# Designing a minibinder against a Pedobacter DUF1508 domain-containing protein

Target sequence: MAKFQIIKDLDNKFHFNLKLKSGDIVLHSADKTAAKISCEKQVELVRANSQFAQRFSRQTDEQGSFFILKDADNQVLARSGYYEYWLDMERSIAAVRSHTHDAEVDDLTTAAKAAALDLVAE

Starting binder: PTQREKEDVEELFEINFDEWADDYVANDGMSEDDALEAAKDTAKEMISEYYSMPDAFFESLYEKFKPIMRERERERERERERERENQ

All structures and binding outcomes here are computed predictions, and none has been measured.

## Round 1: M46W

Is M46W worth keeping if only better binding counts?

Result: No, predicted binding goes down. M46, in the binder's second helix, rests against target R58 and W86. With tryptophan there, the binder cannot be placed reliably, perhaps because a rigid double ring fits poorly where a flexible chain lay. The starting design remains the current lead.

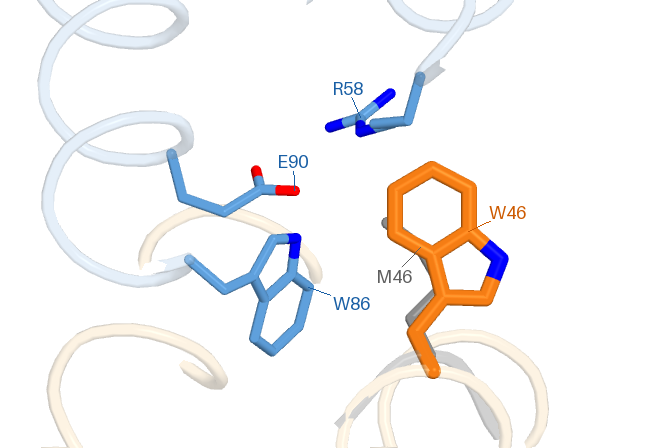
M46W laid onto the earlier design's pose, with the old side chain gray, the new one orange, and target R58, W86 and E90 blue. The close-ups each come from a single predicted structure, whose polar contacts are dashed; the text counts only contacts that most of the models share.

## Round 2: D23N

What happens to binding when the binder carries D23N?

Result: Predicted binding deteriorates, and D23 stays. This aspartate, in the binder's first helix, touches target A53. Asparagine keeps the size but removes the charge, and the modelled arrangement becomes uncertain. Contact with an alanine does not explain this preference.

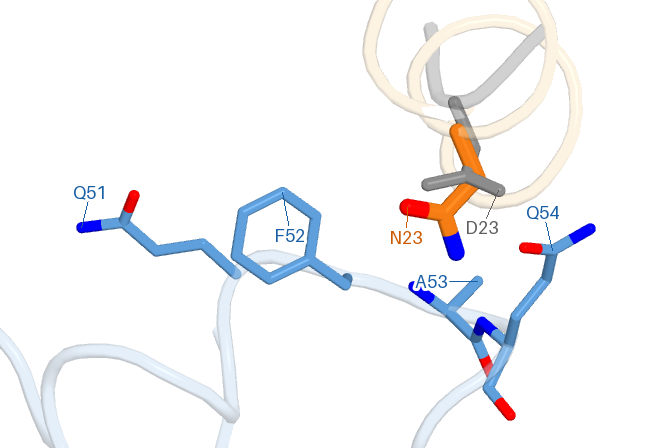
D23N beside target Q51, F52, A53 and Q54.

## Round 3: D8A

Does binding go down after D8A?

Result: Yes, it is predicted to fall, so the substitution is dropped. D8, in the binder's first helix, leans on target L87. Alanine may be too short to maintain that contact, though the variant gives no dependable structure to check.

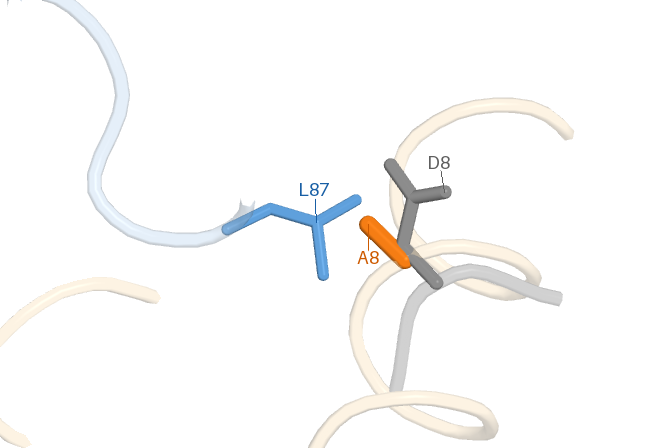
D8A with target L87.

## Round 4: E19D

What would you expect from E19D?

Result: Expect weaker binding. E19, in the binder's first helix, lies against target R97 and forms a salt bridge with it. Aspartate has the same charge but is a carbon shorter, and the binder's placement becomes doubtful. Reach may matter here, and the current lead keeps E19.

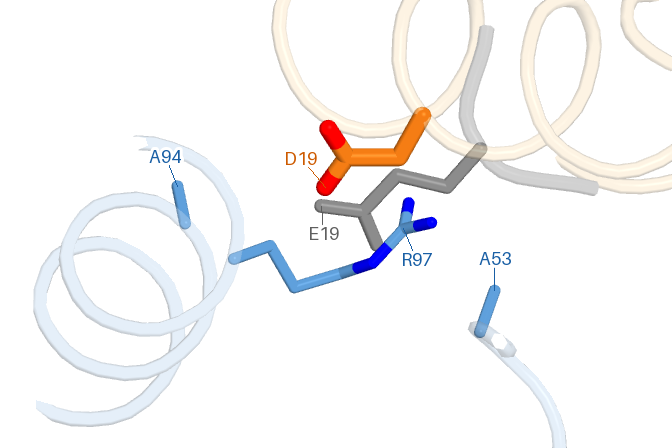
E19D near target A53, A94 and R97.

## Round 5: I47A

Does I47A improve the fit to the target?

Result: No, predicted binding is about the same. I47, in the binder's second helix, contacts target W86, whereas alanine makes no lasting contact with the target. That bit of hydrophobic packing seems dispensable, but with nothing gained, the current lead stands.

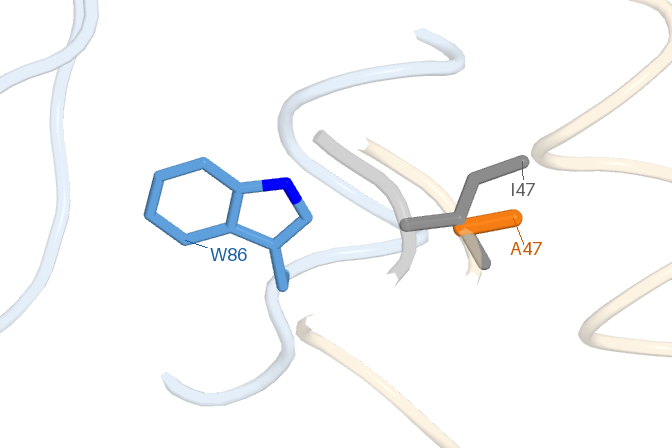
I47A next to target W86.

## Round 6: I15W

On a budget that covers only improvements, does I15W qualify?

Result: It does not, as computed binding declines. I15, in the binder's first helix, only grazes target A94. Tryptophan offers more surface, yet no clear bound arrangement emerges. Its ring may be too bulky to lie against the target's helix.

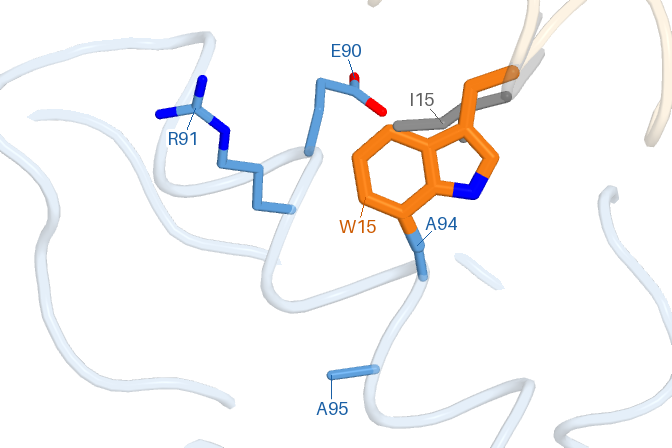
I15W with target E90, R91, A94 and A95.

## Round 7: E11Y

How does binding respond to E11Y?

Result: It is predicted to weaken, so E11 stays. This glutamate, in the binder's first helix, forms a salt bridge with target R91. Tyrosine cannot supply the negative charge, which may be why the variant has no well-defined position on the target.

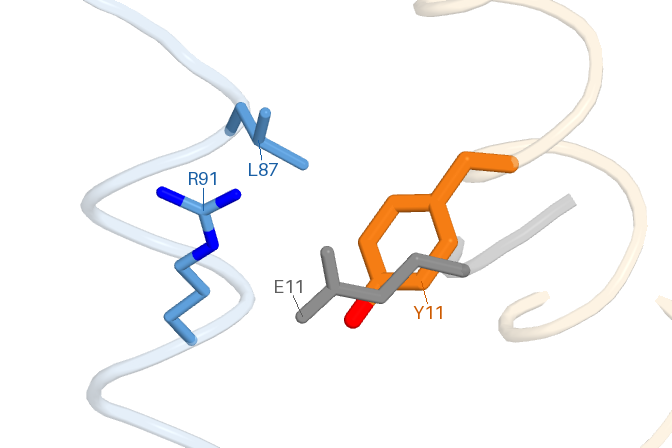
E11Y beside target L87 and R91.

## Round 8: N16A

Does N16A lower binding?

Result: Yes, modelled binding drops, and the current lead is unchanged. N16, in the binder's first helix, makes only glancing contact with target R58 and E90. With alanine the complex is uncertain. Those light contacts explain little, though a smaller side chain may leave a gap.

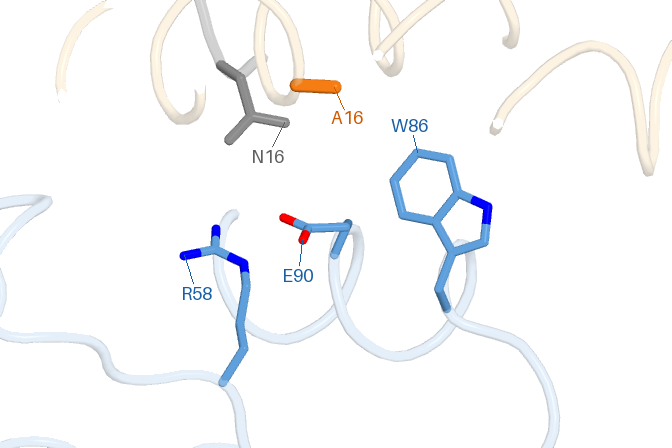
N16A near target R58, W86 and E90.

## Round 9: Y50G

What should you expect if the binder takes Y50G?

Result: Expect weaker binding, so it is set aside. Y50, in the binder's second helix, sits against target W86, and the glycine variant cannot be positioned with confidence. Glycine removes the side chain and tends to destabilize helices, and either effect could contribute.

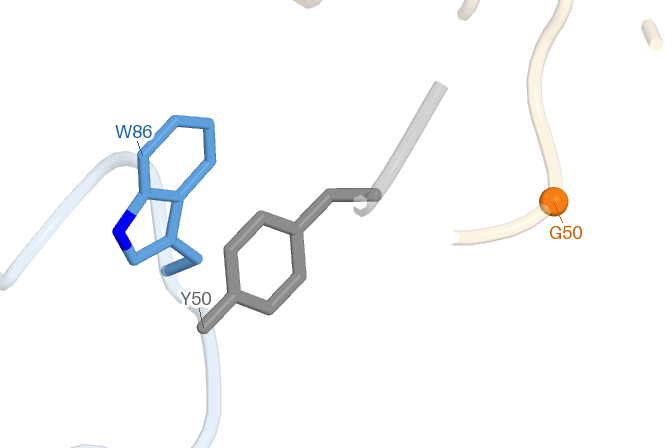
Y50G laid onto the earlier design's pose, with target W86.

## Round 10: Y50R

Does Y50R make the interface more complementary?

Result: Yes, predicted binding improves, and this variant becomes the current lead. Arginine preserves the contact that tyrosine makes with target W86, while binder D23 gains contact with target F52. A long, positively charged side chain can lie favorably along an aromatic ring, which may account for the benefit.

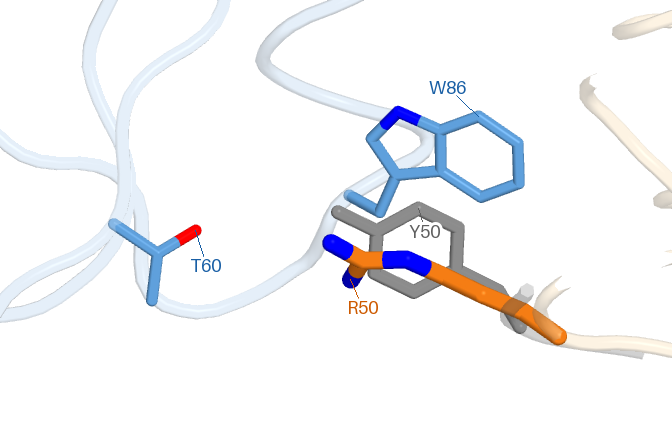
Y50R with target T60 and W86.

## Round 11: N16L

If only gains are kept, does N16L earn a place?

Result: It does, as predicted binding goes up. Where asparagine only brushes target R58 and E90, leucine settles against target W86. Binder I15 also gains contact with target E90, while binder M46 eases away from target R58. Nonpolar cover for the tryptophan, which alanine is too small to offer, plausibly outweighs that loss. The current lead is now N16L/Y50R.

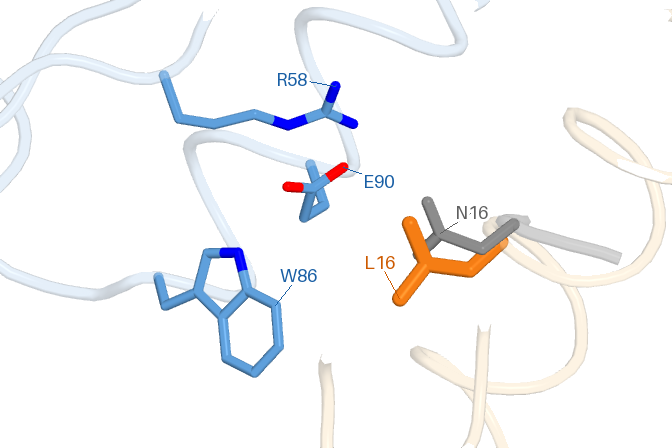
N16L beside target R58, W86 and E90.

## Round 12: M46Y

What happens to binding with M46Y?

Result: Computed binding deteriorates, so M46 stays. In the current lead this methionine only skims target R58 and W86, and tyrosine does the same. The contacts do not explain the loss, but together with M46W it suggests that aromatic rings suit this position poorly.

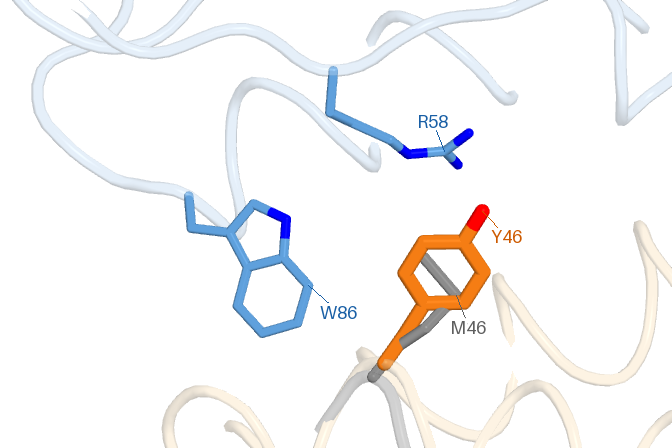
M46Y near target R58 and W86.

## Round 13: R50I

Does binding fall after R50I?

Result: Yes, it is predicted to fall sharply. Binder R50 lies against target W86, but isoleucine leaves the binder without a reliable placement. A short, branched side chain probably lacks the reach and flat surface that arginine and tyrosine offer the ring. The current lead keeps R50.

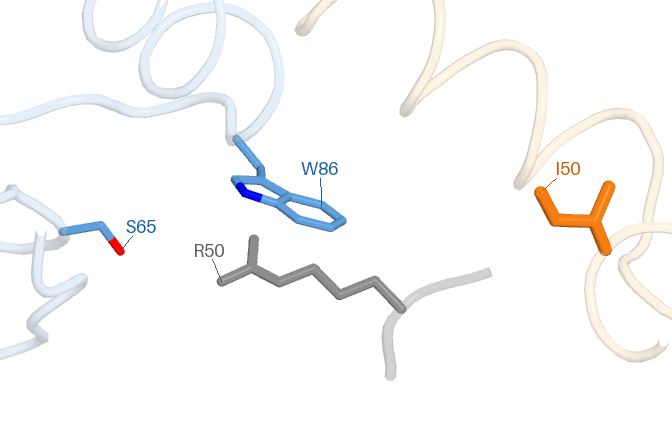
R50I laid onto the earlier design's pose, with target S65 and W86.

## Round 14: L16V

What would you expect L16V to do?

Result: Expect much weaker binding, so L16 stays. Valine gives up leucine's contact with target W86 and only just reaches target E90. Binder M46 regains its packing against target R58, but binder D22 loses a salt bridge to target R97. As with alanine, being nonpolar seems insufficient without the length to reach the tryptophan.

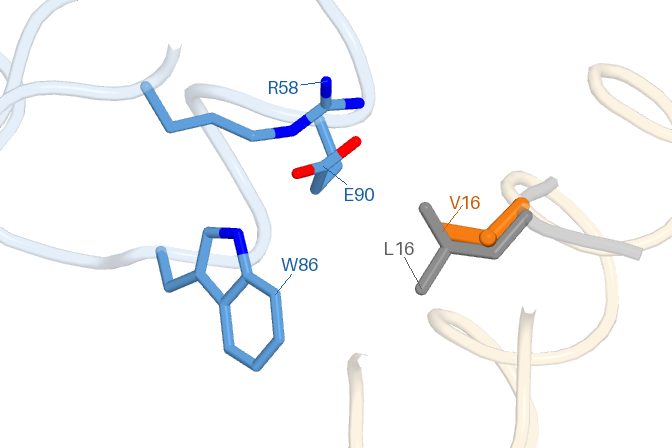
L16V with target R58, W86 and E90.

## Round 15: E19M

Does E19M improve complementarity with the target?

Result: Yes, predicted binding improves greatly. In the current lead, E19 touches target A53 and R97, forms salt bridges with target R58 and R97, and has a backbone hydrogen bond to R97. It also sits close to the like charge of target E90.

Methionine gives up those polar interactions, keeps the packing against target A53 and R97, and adds target I93. Elsewhere, binder L16 gains contact with target E90, and binder M46 with target R58. Hydrophobic packing and relief from repulsion apparently outweigh the salt bridges, whereas aspartate keeps the charge and loses reach. E19M joins the current lead.

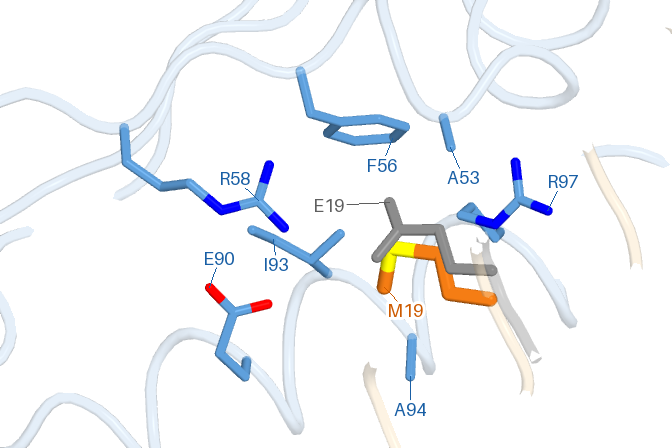
E19M among target A53, F56, R58, E90, I93, A94 and R97.

## Round 16: D8E

With room only for improvements, does D8E qualify?

Result: It does not, as predicted binding is essentially flat. Binder D8 now has only a faint contact with target L87, and glutamate makes no consistent contact at all. The earlier loss with alanine might reflect a preference for an acidic residue, but the contacts do not show why.

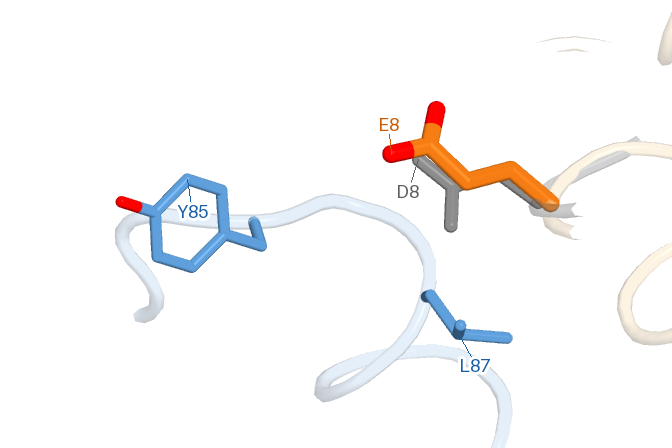
D8E beside target Y85 and L87.

## The final design

The best design carries N16L/E19M/Y50R. It is predicted to bind far better than the starting binder, with a confidently modelled interface.

Final sequence: PTQREKEDVEELFEILFDMWADDYVANDGMSEDDALEAAKDTAKEMISERYSMPDAFFESLYEKFKPIMRERERERERERERERENQ

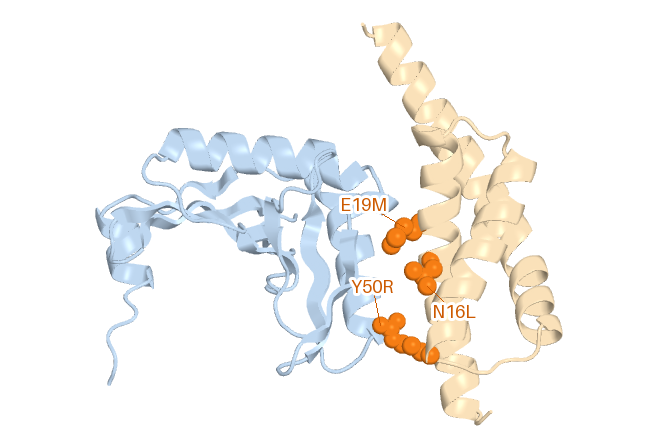
The whole final complex, with the target pale blue, the binder pale orange, and side chains that differ from the start as orange spheres.

## What this target wants from a binder

The predictions favor a binder that surrounds target W86, here with L12, L16, I47, R50 and Y51. Leucine does best of the residues tried at binder position 16, where alanine and valine seem too short. At position 50, arginine beats tyrosine, while glycine and isoleucine do poorly. Position 47 tolerates alanine.

At binder position 19, the predictions favor a long, uncharged side chain, with methionine reaching target A53, I93 and R97. Acidic residues fit elsewhere: binder E11 pairs with target R91, and binder D22 with target R97.

Along the binder's first helix, I15 lies against target E90 and R91, and W20 against target A53 and Q54. Binder D23 and N27 form hydrogen bonds to the backbone of target A53 and Q51, respectively.

The predictions argue against tryptophan at binder position 15, large aromatic rings at 46, shorter side chains at 16, 19 and 50, and the charge-removing substitutions D8A, E11Y and D23N.